Review of edits to a nanobody against an Hpt domain-containing protein

The target was an Hpt domain-containing protein from Thermodesulfobacteriota.

Target sequence: MDDTSALPLERPDIILDLDRLKKNCNNKLDIVVELLNHLQQKSGPKWIAAIEQGINSNNSEEVREVCHGMKGASATIFAWRISNLALEFEYLARDSAIQELSSRMPELTKLFNELSEWVKHQPELT

Starting nanobody, numbered sequentially along the chain: QVQLVESGGGLVQAGGSLRLSCAASGSSIYYHMNGWYRQAPGKQRELVAAILFDGFSVYADSVKGRFTLSRDNAKNTVYLQMNSLKPEDTAVYYCNVISGTDYWGQGTQVTVSS

All structures and binding effects described here were computed, and none was measured.

The first step made the edit p.His32Asp in CDR1, where the histidine had packed against target Gly72. As a result, predicted affinity was gained, and this design became the reference. Asp32 only grazed target Thr76, but binder Glu46 and Lys64 formed salt bridges with target Lys28 and Glu34, and the backbone of binder Ile98 hydrogen-bonded to target Asn24. Ile98 gave up its packing on target Thr76 and Phe78, and binder Asp102 lost its salt bridge with target Arg20. The benefit probably came from this wider rearrangement more than from any contact of the aspartate.

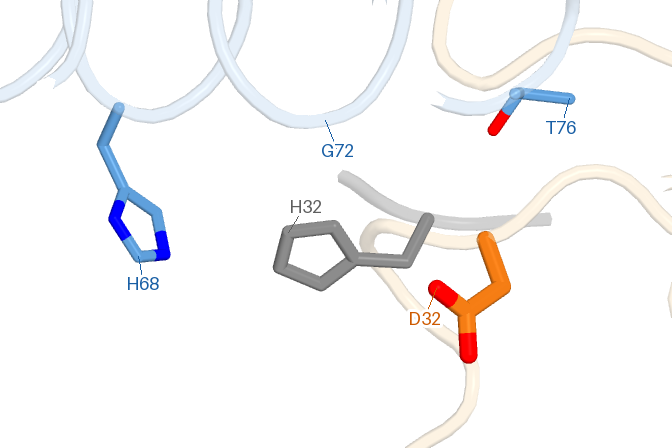
The p.His32Asp site with target His68, Gly72 and Thr76, showing the old side chain in gray, the new one in orange and target residues in blue. In every panel, a dashed line is a polar contact in that particular model; the text goes by what most predictions agree on, which may be fewer bonds.

Next, p.Tyr31Phe removed the hydroxyl from a CDR1 tyrosine that rested on target His68. The prediction: a far worse binder. Phe31 found no steady contact, both new salt bridges disappeared, and the backbone of binder Met33 lost a hydrogen bond to target Thr76. The ring alone seemed insufficient, suggesting that the polar tip helped to seat it.

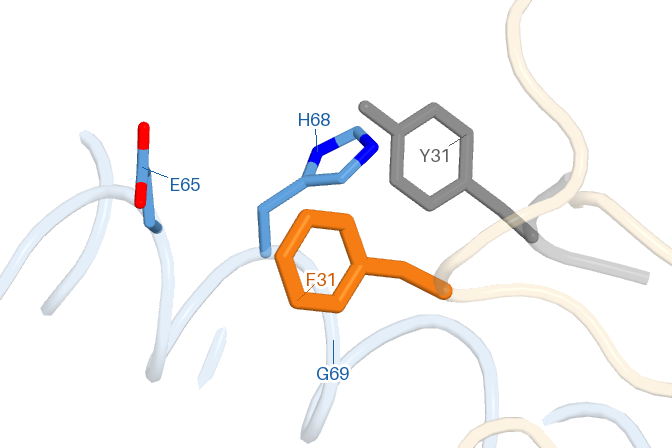
The p.Tyr31Phe edit with target Glu65, His68 and Gly69.

In CDR2, p.Leu52Val shortened a side chain that packed against target Leu35. Put simply, it made the modelled binder stick much less tightly. Val52 scarcely reached Leu35 and the pose shifted. Binder Phe53 picked up target Ser43, but the Met33 hydrogen bond and Glu46 salt bridge were lost. Valine was probably too short to fill this hydrophobic space.

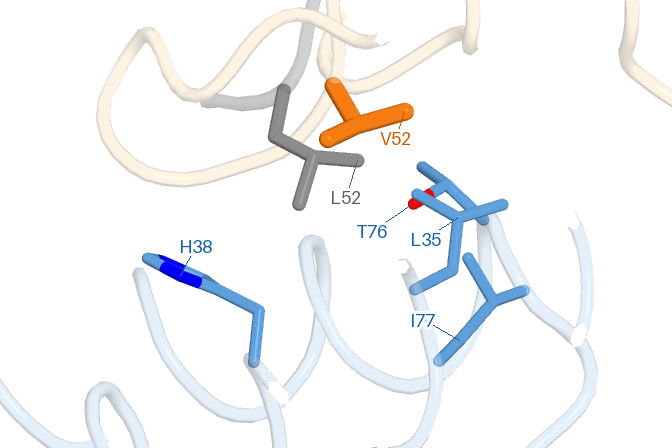
The p.Leu52Val edit with target Leu35, His38, Thr76 and Ile77.

The edit p.Thr101Gly stripped the side chain from a CDR3 residue with no steady target contact. Set against the reference, its predicted binding was far inferior. The pose moved, and Gly101 brushed target Leu9. Binder Tyr31 gained a hydrogen bond to target Glu65, but binder Tyr37 lost one to the backbone of target Asn24, and the Met33 and Glu46 links broke. Glycine may have made the loop too flexible.

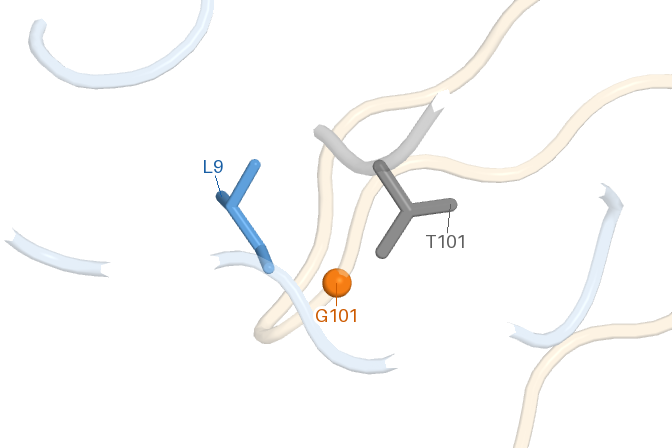
The p.Thr101Gly edit with target Leu9, the old binder overlaid on the new pose.

Also in CDR3, p.Ser99Arg replaced a serine lying against target Thr76 and Phe78. With arginine swapped in, the nanobody ended up a weaker binder in the model. Arg99 made no lasting contact. Binder Ile98 moved onto Phe78 but lost its hydrogen bond to Asn24, and the Glu46 salt bridge went too. A long, charged side chain probably could not fit where serine had.

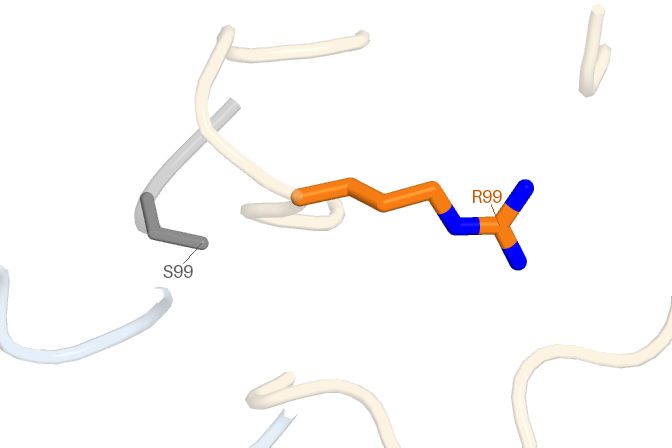
The p.Ser99Arg site, with the old binder overlaid on the new pose and no target residue near enough to draw.

The following step, p.Phe53Leu, changed a CDR2 ring that sat on target Gly69 and Ala73. As a result, much predicted affinity was lost. Leu53 had no steady partner, and binder Ile98 and Ser99 lost contacts with target Asn24 and Thr76, respectively. Glycine and alanine leave a shallow surface on a helix, which a broad ring probably covered better than leucine could.

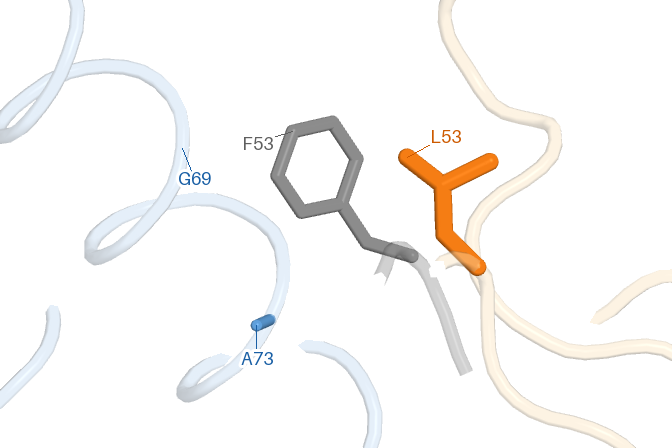
The p.Phe53Leu edit with target Gly69 and Ala73.

With p.Leu52Trp, a large aromatic side chain replaced the CDR2 leucine on target Leu35. The computed outcome: a better binder, which became the reference and carried Asp32 forward. Trp52 kept Leu35 and reached target His38, Leu39, Ala73, Thr76 and Ile77, while binder Met33 and Val58 gave up packing on Thr76 and Leu35, respectively. The indole appeared to fill a largely hydrophobic groove between helices. Together with the valine result, this suggested that the site rewarded bulk.

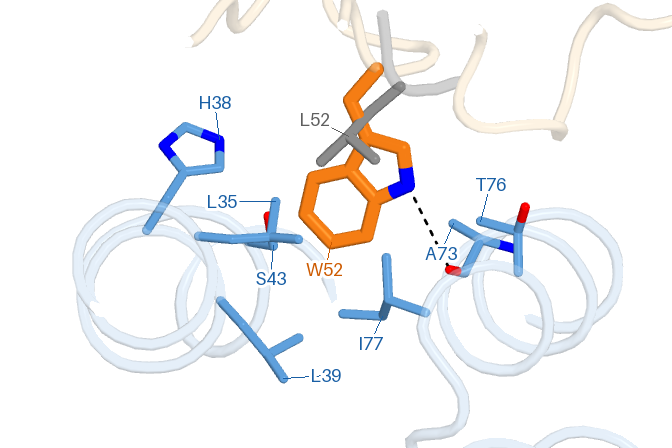
The p.Leu52Trp edit with target Leu35, His38, Leu39, Ser43, Ala73, Thr76 and Ile77.

The edit p.Ser99Arg was then tried on this reference, in which the serine still touched target Thr76 and Phe78. In plain terms, the binder was predicted to hold on far less tightly. Arg99 again found no stable partner. Binder Met33 and Ile98 settled on Thr76 while Trp52 lost it, and the Glu46 salt bridge broke. Improved packing in CDR2 had apparently done nothing to accommodate arginine here.

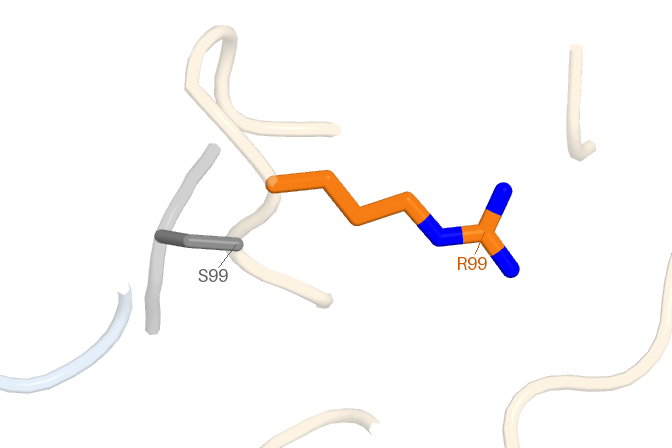
The p.Ser99Arg site in the Trp52 design, with the old binder overlaid on the new pose and no target residue within drawing range.

In CDR1, p.Tyr31Met replaced a ring that now spanned target His68, Gly69 and Gly72. Compared with the reference, the variant's computed binding was greatly inferior. Met31 kept only Gly69. Binder Trp52 traded packing on target Thr76 for a hydrogen bond, and the Met33 and Glu46 links were lost. Methionine offered neither a flat face nor a hydroxyl, and both may have mattered.

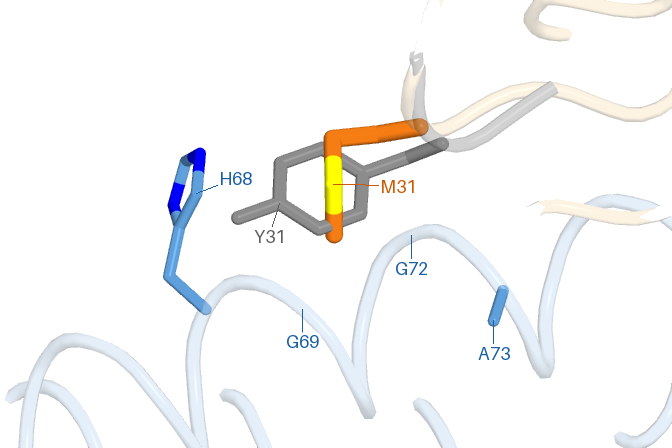
The p.Tyr31Met edit with target His68, Gly69, Gly72 and Ala73.

Next, p.Ser99Gly removed the small CDR3 side chain that met target Thr76 and Phe78. The swap left a much weaker predicted binder. Gly99 made only glancing contact with either residue, and neighboring Ile98 lost its backbone hydrogen bond to target Asn24. Serine probably supplied both a close fit and some restraint on the loop.

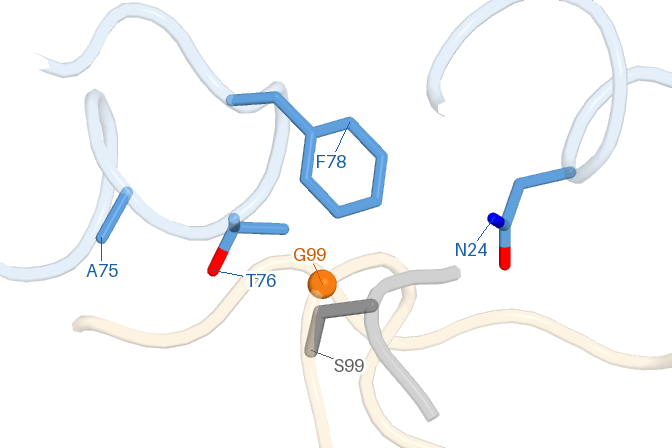
The p.Ser99Gly edit with target Asn24, Ala75, Thr76 and Phe78.

The edit p.Asp102Gly removed a CDR3 charge that had lacked a steady target partner since the first step. Predicted affinity was neither gained nor lost to any clear degree, and the reference kept its aspartate. Gly102 made no steady contact either, and the other contacts were unchanged. Unlike Thr101, this side chain seemed dispensable.

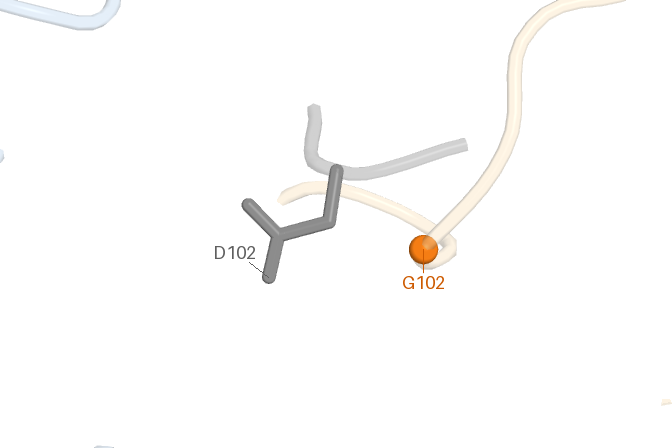
The p.Asp102Gly site, with the old binder overlaid on the new pose and no target residue close enough to show.

With p.Ser99Asn, a somewhat larger polar residue replaced the serine on target Thr76 and Phe78. The model's verdict: a far worse binder. Asn99 retained both contacts, so local packing did not explain the result. Elsewhere, binder Tyr31 left target Gly72, binder Ala60 left target Lys28, and the backbone of binder Arg45 lost its hydrogen bond to target Asn26. The extra bulk may have nudged the whole nanobody.

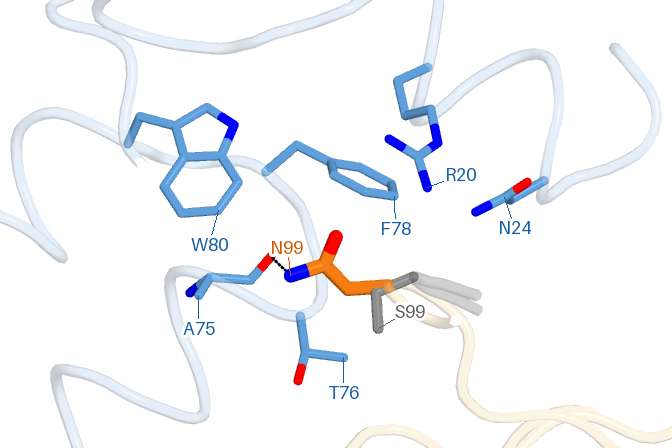
The p.Ser99Asn edit with target Arg20, Asn24, Ala75, Thr76, Phe78 and Trp80.

In CDR2, p.Phe56Arg put a positive charge in place of a ring packed against target Glu34, Leu35 and His38. Simply stated, the nanobody was expected to stick far less well. The complex could not be placed with confidence, so no new contacts could be trusted. Although arginine might in principle pair with Glu34, the loss of aromatic packing presumably mattered more.

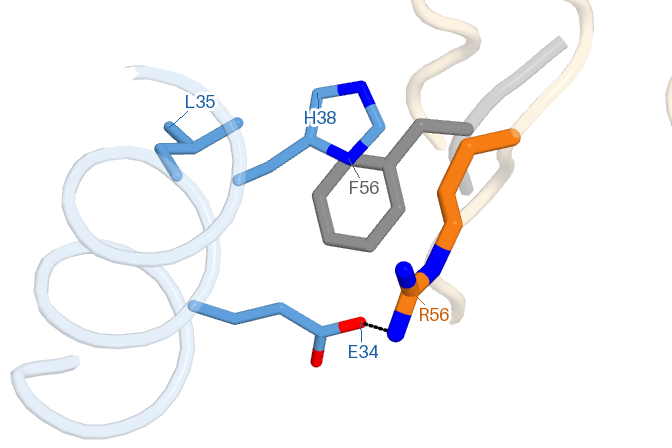
The p.Phe56Arg edit with target Glu34, Leu35 and His38.

The edit p.Tyr31Asn exchanged the CDR1 ring on target His68, Gly69 and Gly72 for a short amide. Beside the reference, its modelled binding proved inferior. Asn31 touched only Gly72, while binder Val58 regained target Leu35. The penalty was smaller than with phenylalanine or methionine, which suggested that polarity counted here and that tyrosine usefully combined it with broad coverage.

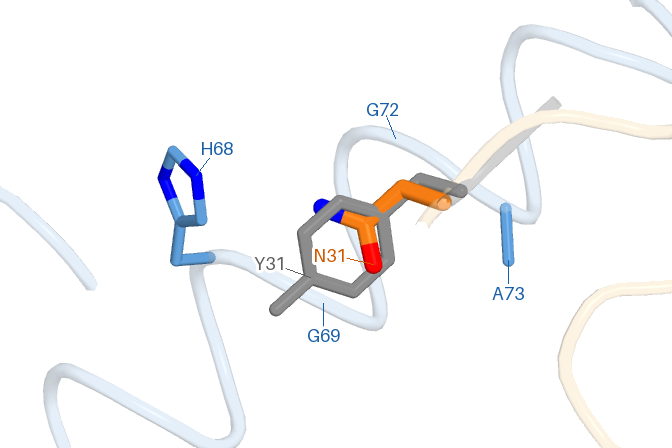
The p.Tyr31Asn edit with target His68, Gly69, Gly72 and Ala73.

Then p.Phe53Val shrank the CDR2 residue that now packed against target Trp47 and Ala73. With valine in place, the design came out a far weaker binder in the prediction. Val53 lost Trp47 and hardly met Ala73. Binder Trp52 and Phe56 slipped off target Thr76 and Leu35, respectively, and the Met33 hydrogen bond broke. As with leucine, an aliphatic side chain seemed unable to match the ring's reach.

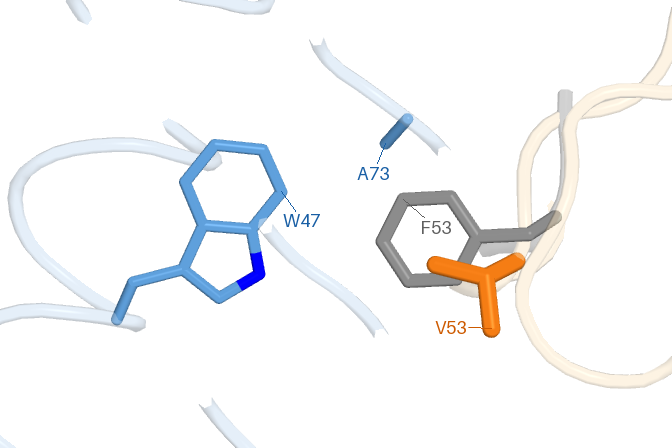
The p.Phe53Val edit with target Trp47 and Ala73.

The edit p.Phe56Ile put a branched hydrophobic residue in place of the ring on target Glu34, Leu35 and His38. As a result, computed affinity fell sharply. Ile56 held only His38, binder Tyr31 left target Gly72, and target Thr76 lost both its Trp52 packing and its Met33 hydrogen bond. Hydrophobicity alone was apparently not enough to cover this stretch of helix.

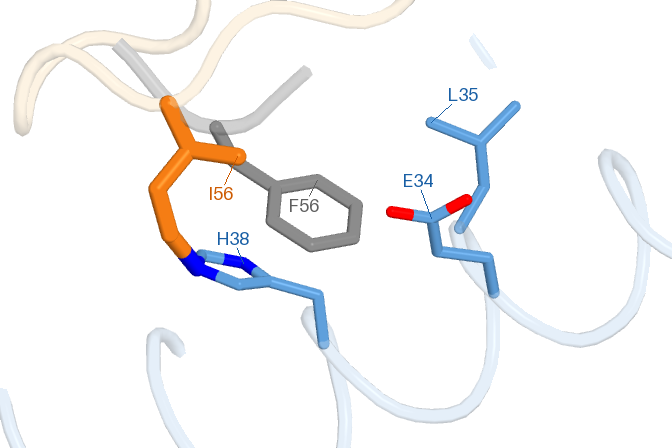
The p.Phe56Ile edit with target Glu34, Leu35 and His38.

Nearby, p.Asp54Gly removed a CDR2 carboxylate that hydrogen-bonded to target His38. The predicted result: a much worse binder. Gly54 had no steady contact. Binder Trp52 picked up target Ser43 and swapped packing on Thr76 for a hydrogen bond, while the Met33 and Glu46 links disappeared. The bond to His38 had probably anchored the loop, although glycine's flexibility could also have contributed.

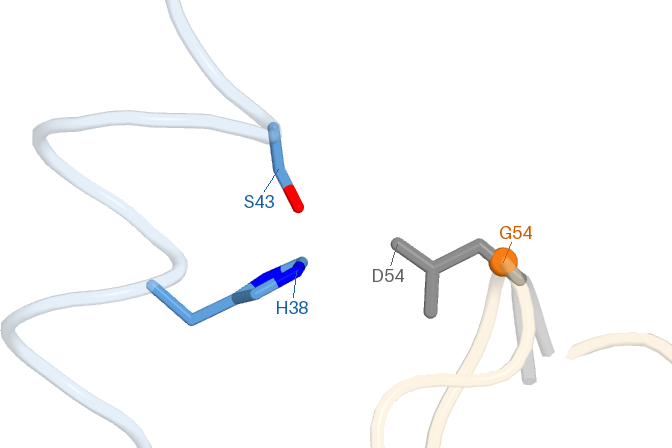
The p.Asp54Gly edit with target His38 and Ser43.

The edit p.Phe56Leu tried another aliphatic side chain in place of the ring on target Glu34, Leu35 and His38. Put simply, it loosened the binder's predicted grip. Leu56 kept Leu35 and His38 but missed Glu34, and binder Asp54 gained a hydrogen bond to target Ser43. Leucine cost less than isoleucine or arginine, probably because it preserved more of the ring's footprint.

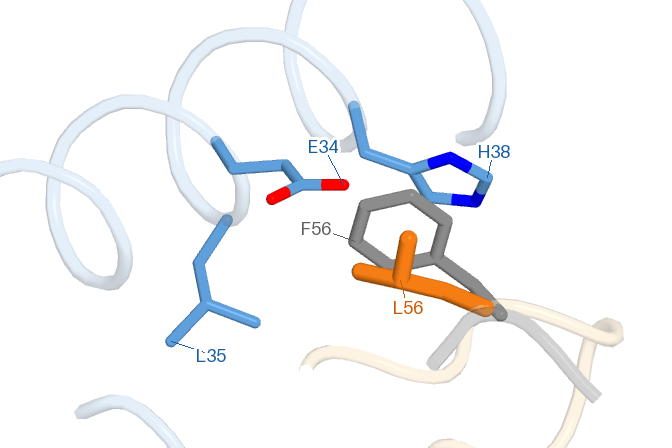
The p.Phe56Leu edit with target Glu34, Leu35 and His38.

The best design overall carried p.His32Asp and p.Leu52Trp. It had a confidently modelled interface and was predicted to bind far better than the starting nanobody.

Final sequence: QVQLVESGGGLVQAGGSLRLSCAASGSSIYYDMNGWYRQAPGKQRELVAAIWFDGFSVYADSVKGRFTLSRDNAKNTVYLQMNSLKPEDTAVYYCNVISGTDYWGQGTQVTVSS

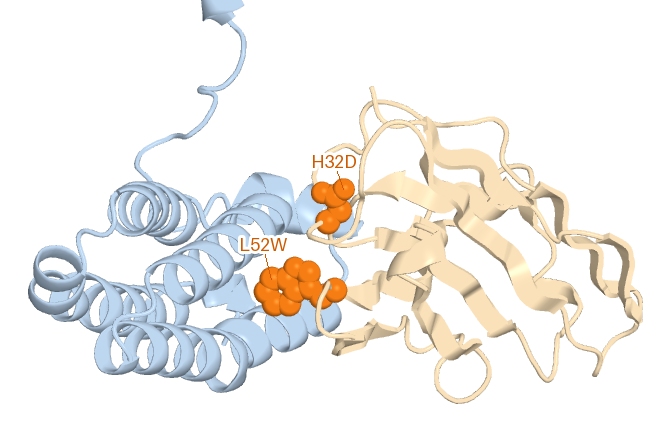
The whole final complex, with the target in pale blue, the binder in pale orange and the side chains that differ from the start as orange spheres.

Against this target, the predictions favored an aromatic core in the binder's CDR2: Trp52 in the groove lined by target Leu35, Leu39, Ala73 and Ile77, Phe53 against target Trp47 and Ala73, and Phe56 along target Glu34, Leu35 and His38. Asp54 added a hydrogen bond to His38. In CDR1, they favored tyrosine's ring and hydroxyl at position 31, over target His68, Gly69 and Gly72, and aspartate over histidine at 32. In CDR3, they favored a small serine at 99 against target Thr76 and Phe78, and threonine at 101, which hydrogen-bonded to target Asn24 in the final model.

The framework also contributed, with binder Leu47 on target Cys25 and Ile31, binder Arg45 bonded through its backbone to target Asn26, and binder Glu46 paired with target Lys28, although these positions were never edited. The Glu46 salt bridge and the hydrogen bond from the Met33 backbone to target Thr76 often vanished in designs predicted to be weaker. The predictions argued against shrinking position 52, replacing the rings at 31, 53 or 56, enlarging Ser99, and placing glycine at 54, 99 or 101. Among the edits tried, only glycine at 102 left predicted binding about the same.